Editing a minibinder against isopentenyl-diphosphate Delta-isomerase

Target, from Clavibacter sepedonicus: MPQHTELVVLLDDDGETIGTAPKATVHTRDTALHLAFSCHVFDAEGRILVTRRAIGKLTWPGVWTNSFCGHPAPDEDMLEAVHRRAEQELGLTLESVELVLPDFRYRATDAAGVVENEICPVFRAVAATPVDPRPEEVGEYQWVDPEQLIPAVAHTPWAFSPWLTLQLPLLYPEHAAHAGLADAAAVPAA

Starting 65-residue binder: MSYNFGGMSDEEYAELLEAEKRLYLRYRDEGAPNETPEEVEAQIAWLDRRLRRLRRRMRRARRRR

The predicted pose of the binder on its target:
């Protein structure tokens, strides 16, 4: 057992902080709602970094997903947590970090019956350095054109993490409209 | 608790919550890729509570001007 226990922030159904729990044991078949974040990283050419979760991850091992996610520690500033995990998982320095979806919340169950249950603000960031993935966290990565990624996820959602499938239509409604996902703003009025 | 960690204006925040709600209303009708009907309804209820709280704050801010 590690000498330092990483903690996550527990939330009530209204999203208010109610306590903490060890990260190593928070994921069960009935996971308590807790605070996380997701981040979508872009390069200077507008490609999105997608990563394959390492085989050793507790949830969704080996699954392709957005660039990285993480859990802020109980007293940690959220933006500090985003920068910390970018370095820890991907060796990335981020040039900018922008909040793009404040209240994204989801619950999903993986193939082994393990539940994720999070309020998970979503950030967009720009990579300032090359990717140097930590193999315990990330098995593979690709820089992908959003015009190719978004329809691929829409048409084959089982090949990707469930949170990626839920986030992309919210973040990129123009691309989602081209892929056949509904966005009233992208469809001309008669 | 506010999840506006990036300093987004209340108007921008409301627009995003409204857009998210519109997508989940569609999921109610068509199904979500990775959520049950109960989870979709819970999400809509969550977004309604967040919007109500935000709109109340926006009204108070206008009165202080």
């Amino acid at each position: 057992m590690p000498q330092h226990t990483e903690l996550v922030v527990l939330l009530d159904d209204d999203g208010e902080t109610i306590g903490t729990a060890p990260k190593a044991t928070v994921h069960t078949r009935d996971t308590a709602l807790h605070l996380a974040f997701s981040c979508h990283v872009f390069d200077a050419e507008g490609r999105i970094l997608v990563t394959r979760r390492a085989i050793g991850k507790l949830t969704w091992p080996g699954v392709w997903t957005n660039s990285f996610c993480g859990h802020p520690a109980p007293d940690e500033d959220m933006l500090e947590a985003v920068h910390r995990r970018a370095e820890q998982e991907l060796g990335l320095t981020l040039e900018s970090v922008e909040l793009v979806l404040p209240d994204f919340r989801y619950r999903a169950t993986d193939a082994a019956g393990v539940v994720e249950n999070e309020i998970c603000p979503v950030f967009r960031a720009v990579a300032a350095t090359p990717v140097d993935p930590r193999p315990e966290e990330v098995g593979e990565y690709q820089w992908v054109d959003p015009e190719q990624l978004i329809p691929a996820v829409a048409h084959t959602p089982w090949a990707f993490s469930p949170w990626l499938t839920l986030q992309l239509p919210l973040l990129y409604p123009e691309h989602a409209a081209h892929a056949g996902l509904a966005d009233a703003a992208a469809v001309p009025a008669a | 608790m506010s999840y506006n960690f990036g300093g987004m204006s209340d108007e921008e925040y409301a627009e995003l919550l409204e857009a998210e709600k519109r997508l989940y209303l569609r999921y109610r009708d068509e199904g979500a890729p990775n959520e049950t009907p109960e989870e979709v309804e819970a999400q809509i209820a969550w977004l309604d509570r967040r919007l109500r709280r935000l709109r109340r704050r926006m009204r108070r801010a206008r009165r202080r001007r």

The target site runs from a loop at Asp13 to Thr17, across strands and loops that include Leu99 to Arg105, to a helical patch around Leu166 and Leu170. The binder meets it with two helices and their adjoining loops. All structures here are computed, and the binding verdicts derive from them rather than from experiment. Each round edits the template, the best design so far. Residues belong to the binder unless marked as the target's.

Round 1. Which binds more tightly, the template or the variant with p.Leu17Phe and p.Arg26Glu?

Prediction: The template, by a wide margin. In helix 1, Leu17 rests against target Asp103, and Phe17 also reaches target Pro102. Glu26 gives up arginine's contact with target Ala182, and Tyr3 slips off target Pro102 and Pro121. The larger ring may displace its neighbours, though either edit could be responsible.

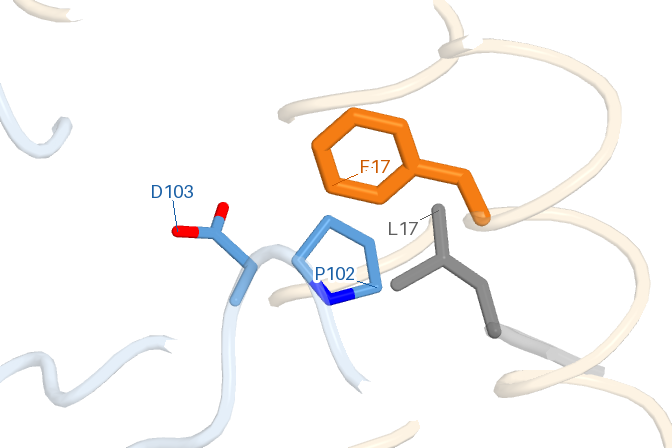
Binder p.Leu17Phe beside target Pro102 and Asp103, with the old side chain gray, the new one orange and target residues blue. Only one of the repeated predictions is pictured each time, with dashes for its possible hydrogen bonds; the text goes by what most predictions agree on, which may be fewer bonds.

Round 2. Do p.Arg49Asp and p.Arg50Gln affect binding?

Prediction: Yes, it weakens greatly, and the variant cannot be placed reliably. These helix 2 arginines form salt bridges, Arg49 with target Asp13 and Asp14, and Arg50 with target Asp103. Neutral glutamine cannot replace that charge, and aspartate probably repels the acidic loop.

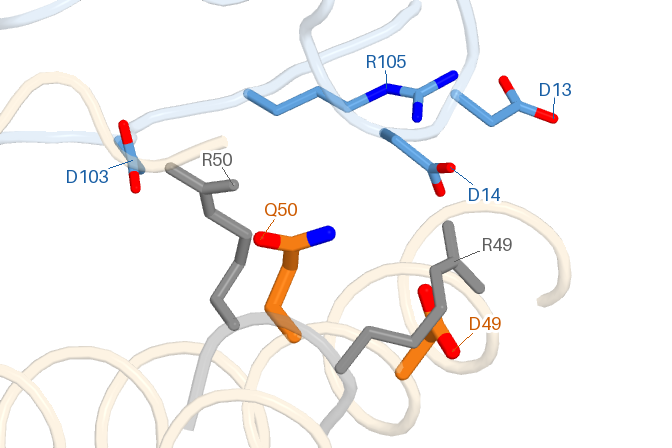
Binder p.Arg49Asp and p.Arg50Gln with target Asp13, Asp14, Asp103 and Arg105.

Round 3. Do p.Leu17Met and p.Glu20Arg make the binder bind better?

Prediction: No, binding stays about the same. Arg20 keeps glutamate's contact with target Leu170 and adds a salt bridge to target Asp103. Met17 only grazes that aspartate, and Tyr3 loses contacts, so gains and losses may cancel.

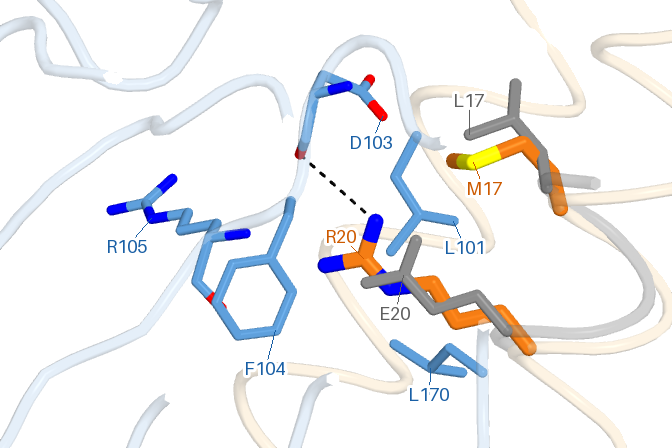
Binder p.Glu20Arg and p.Leu17Met near target Asp103, Phe104 and Leu170.

Round 4. With p.Leu16Gly and p.Asn34Pro, is binding tightened or loosened?

Prediction: Loosened, and by a lot. Glycine removes Leu16's packing against target Pro102 and may destabilize helix 1. In the connecting loop, Pro34 still touches target Pro162 but lacks asparagine's hydrogen bond to target Thr165.

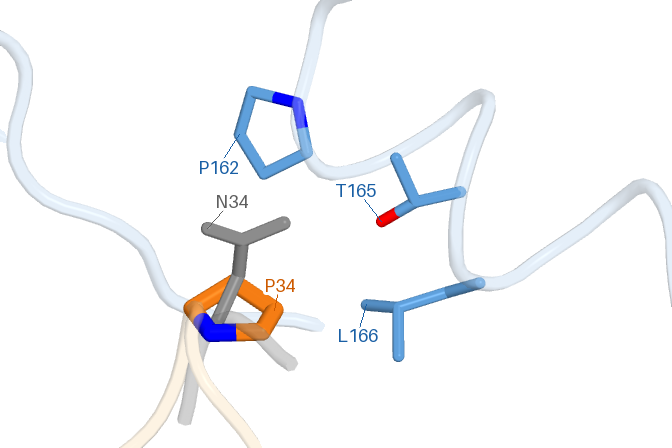
Binder p.Asn34Pro near target Pro162, Thr165 and Leu166.

Round 5. Does the variant with p.Tyr27Phe and p.Trp46Arg bind more tightly or more loosely than the template?

Prediction: More loosely. Phe27 meets target Leu166 just as tyrosine does. In helix 2, Trp46 lies against target Asp14, Gly15, Arg105 and Ile119, and hydrogen-bonds to the backbone of target Asp103. Arg46 keeps only the contact with target Arg105, whose like charge probably repels it.

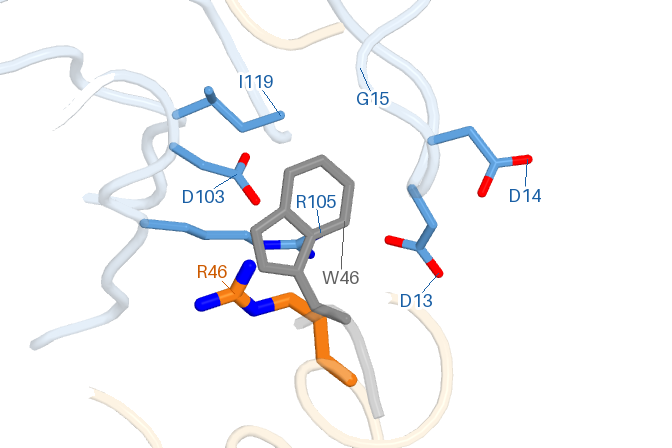
Binder p.Trp46Arg among target Asp14, Gly15, Asp103, Arg105 and Ile119.

Round 6. Would p.Glu20Ile and p.Trp46Glu disrupt binding?

Prediction: Yes, severely, with no dependable bound arrangement. Isoleucine removes the polar group at position 20, beside target Leu170. Glutamate might complement target Arg105, but it replaces a broad ring with a charge near target Asp14 and Asp103, a likely mismatch.

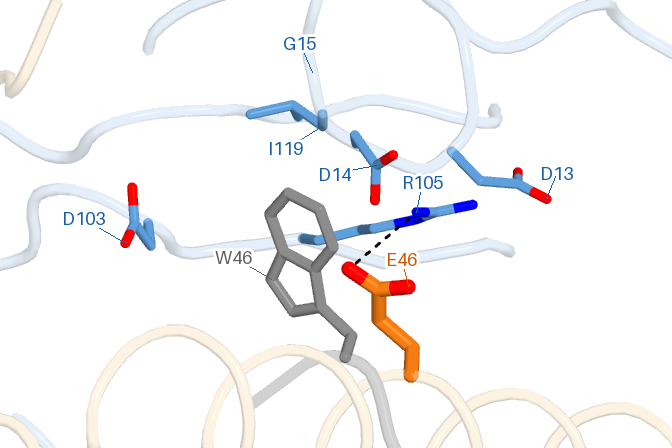
Binder p.Trp46Glu with target Asp14, Asp103, Arg105 and Ile119.

Round 7. Between the template and the variant with p.Leu17Ser and p.Tyr24Trp, which holds the target better?

Prediction: The template, by far, and the variant's position is uncertain. Serine offers less surface than leucine to target Asp103. Tyr24, in helix 1, only brushes target Phe104, Arg105 and Leu166, and tryptophan may be too bulky there.

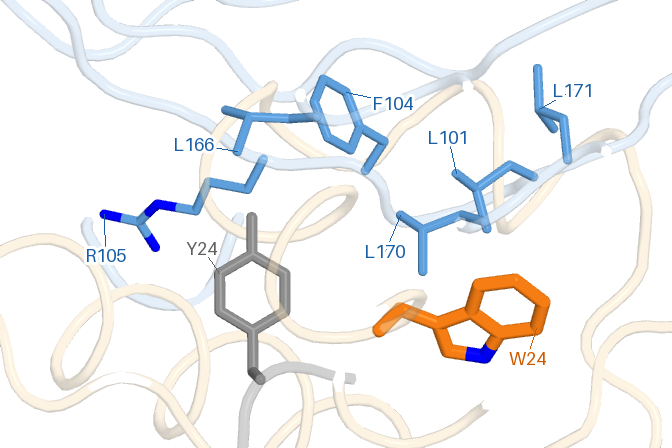
Binder p.Tyr24Trp, overlaid on the earlier design's pose, near target Phe104, Arg105 and Leu166.

Round 8. Is binding affected by p.Tyr27Phe and p.Glu39Tyr?

Prediction: It doesn't appear to be, although the binder shifts. Phe27 stays on target Leu166. In helix 2, Tyr39 still packs against target Arg107, trading glutamate's salt bridge for a hydrogen bond to that residue's backbone. This tolerance of Phe27 suggests that Arg46 causes the loss in round 5.

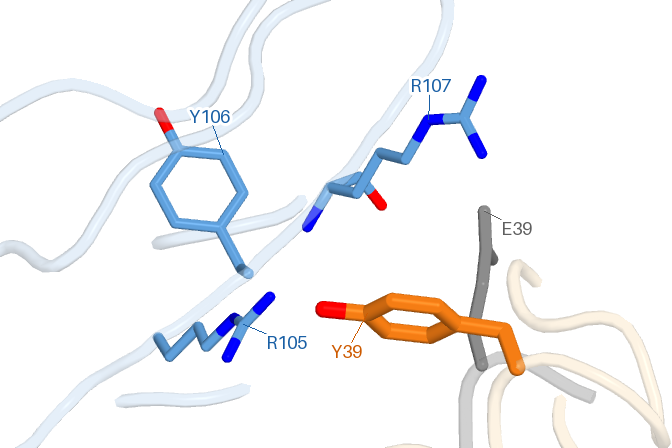
Binder p.Glu39Tyr beside target Arg105, Tyr106 and Arg107.

Round 9. Do p.Asn4His and p.Trp46Phe improve binding?

Prediction: Yes, binding goes up. Loop position 4 stays peripheral, brushing target Met78 instead of target Leu99. Phe46 gives up tryptophan's hydrogen bond but nestles against target Asp13, Asp14, Asp103, Arg105 and Ile119. Phe5, Leu16 and Glu20 gain contacts, so the smaller ring may let the binder seat better, though its effect is not isolated. Both edits enter the template.

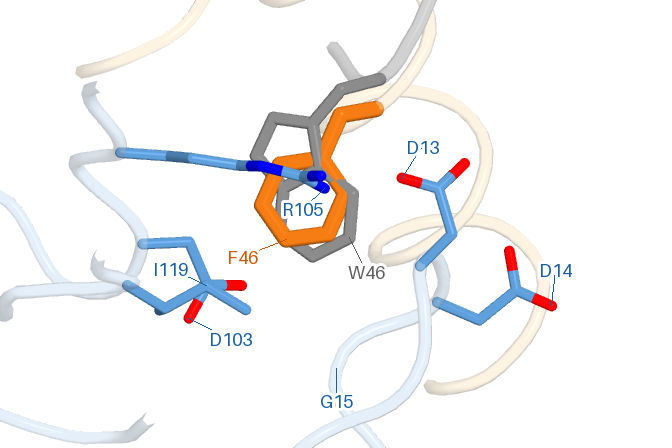
Binder p.Trp46Phe among target Asp13, Asp14, Asp103, Arg105 and Ile119.

Round 10. Do p.Glu20Lys and p.Arg49Val tighten or loosen binding?

Prediction: They loosen it sharply. In this template, Glu20 lies along target Leu101 to Asp103 and hydrogen-bonds to the backbone of target Asp103 and Phe104. Lys20 touches only target Leu170 as the binder moves. Val49 loses the salt bridges to target Asp13 and Asp14, again suggesting that this loop needs a positive partner.

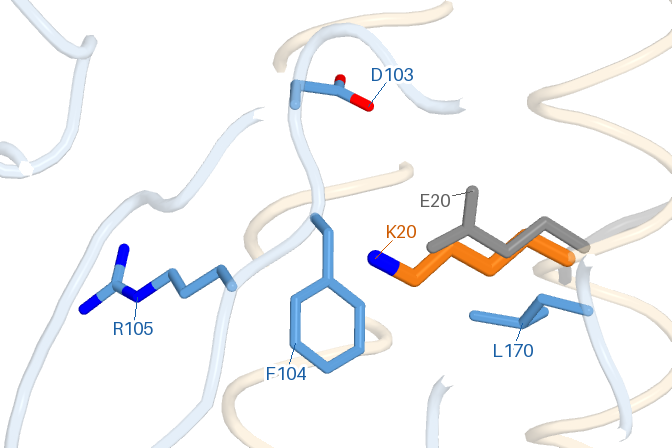
Binder p.Glu20Lys near target Asp103, Phe104 and Leu170, with the old binder overlaid on the new pose.

Round 11. With p.Phe5His and p.Asn34Ser, is the hold firmer or weaker than the template's?

Prediction: Weaker. From the N-terminal loop, Phe5 fills a hydrophobic patch of target Met78, Leu99, Pro102, Pro121 and Phe123. The more polar His5 merely skims target Leu99, and the binder shifts. Ser34 preserves asparagine's contacts with target Pro162 and Thr165, making position 5 the likelier cause.

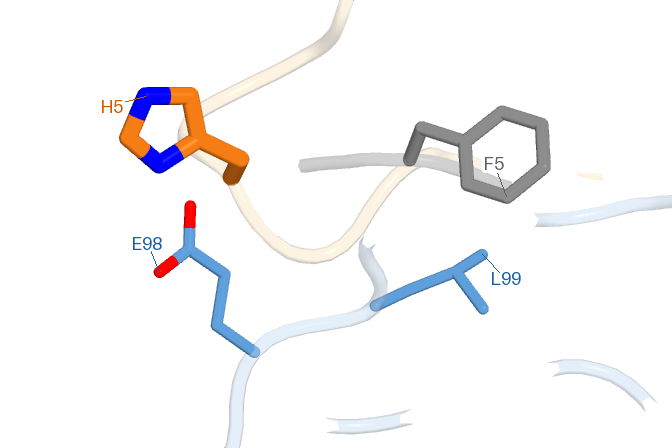
Binder p.Phe5His near target Glu98 and Leu99, with the old binder overlaid on the new pose.

Round 12. Would p.Leu23Phe and p.Phe46Trp disturb binding?

Prediction: Yes, badly. In helix 1, Phe23 meets target Leu170 and Pro173, as leucine does. Trp46 regains its hydrogen bond to the backbone of target Asp103, but Tyr24 and Tyr27 lose contacts. Extra bulk at either position may spoil the fit.

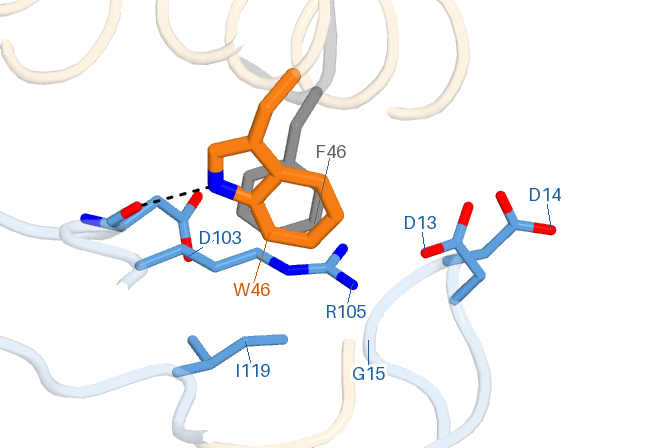
Binder p.Phe46Trp among target Asp14, Asp103, Arg105 and Ile119.

Round 13. Which binds more tightly, the variant with p.Glu20Asp and p.Tyr24Phe or the template?

Prediction: The template, by a long way. Asp20 keeps the charge but loses the hydrogen bonds to the backbone of target Asp103 and Phe104, perhaps because it is too short. Phe24 leaves target Phe104 and Leu170 and only grazes target Leu166 in a shifted complex. Either edit could account for the loss.

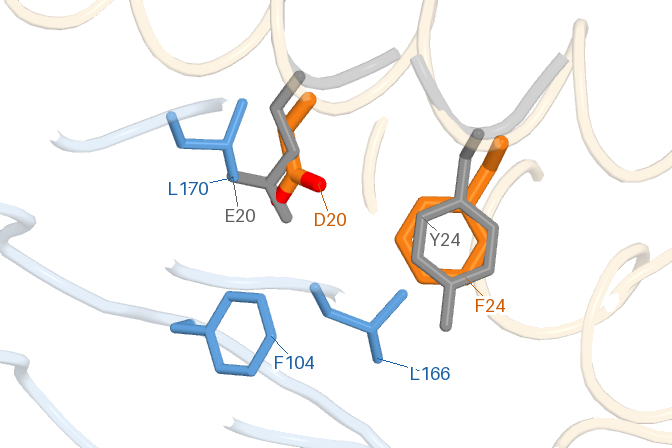
Binder p.Glu20Asp and p.Tyr24Phe near target Phe104, Leu166 and Leu170, with the old binder overlaid on the new pose.

Round 14. Do p.Met8Val and p.Gln43Arg influence binding?

Prediction: They seem to, as binding improves. Loop residue Val8 drops methionine's contact with target Leu99. In helix 2, Arg43 trades glutamine's hydrogen bond to the backbone of target Asp103 for packing against target Arg105, despite their like charges. These contacts don't explain the gain, though Met1, Pro33 and Asn34 make new ones elsewhere. Both edits are carried forward.

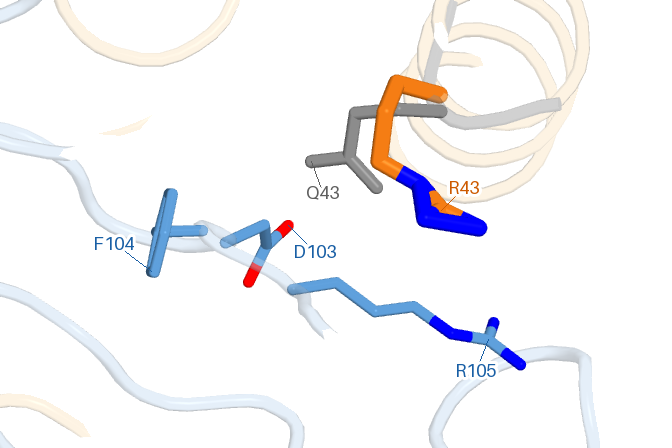
Binder p.Gln43Arg beside target Asp103, Phe104 and Arg105.

Round 15. Do p.Arg26Val and p.Arg43Gln strengthen binding?

Prediction: No, it is about the same. Val26 loses a glancing contact with target Pro173, while Gln43 leaves target Arg105 and restores the hydrogen bond to the backbone of target Asp103. Arginine therefore seems dispensable at 43. The previous gain may owe more to Val8, though neither round isolates it. The template is unchanged.

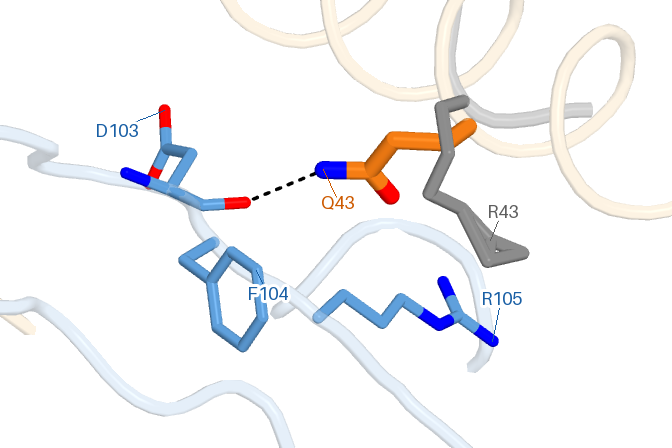
Binder p.Arg43Gln beside target Asp103, Phe104 and Arg105.

The best design comes from round 14 and carries p.Asn4His, p.Met8Val, p.Gln43Arg and p.Trp46Phe. Its interface is modelled with confidence, and it is predicted to bind far better than the starting design.

Final binder: MSYHFGGVSDEEYAELLEAEKRLYLRYRDEGAPNETPEEVEARIAFLDRRLRRLRRRMRRARRRR

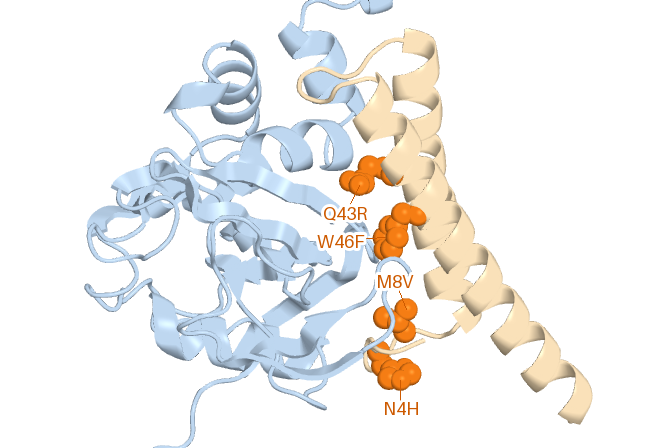
The final complex, with the target pale blue, the binder pale orange and side chains that differ from the start as orange spheres.

What does this target want? Bearing in mind that the edits come in pairs, the predictions favor a hydrophobic ring at 5 for the patch around target Met78 and Phe123, and phenylalanine at 46 against target Arg105 and Ile119. They favor arginines at 49 and 50 facing target Asp13, Asp14 and Asp103.

Along helix 1, they favor medium-sized hydrophobic residues at 16 and 17 near target Pro102, and Leu23 and Tyr24 against target Leu170. Position 20 suits a long polar side chain, with glutamate reaching the target backbone, although arginine is tolerated in the starting design. Positions 27, 39 and 43 appear more forgiving.

The predictions argue against a charge at 46, removing the positive charge at 49, a polar ring at 5, very small residues at 16 or 17, and extra bulk at 17, 23 or 24.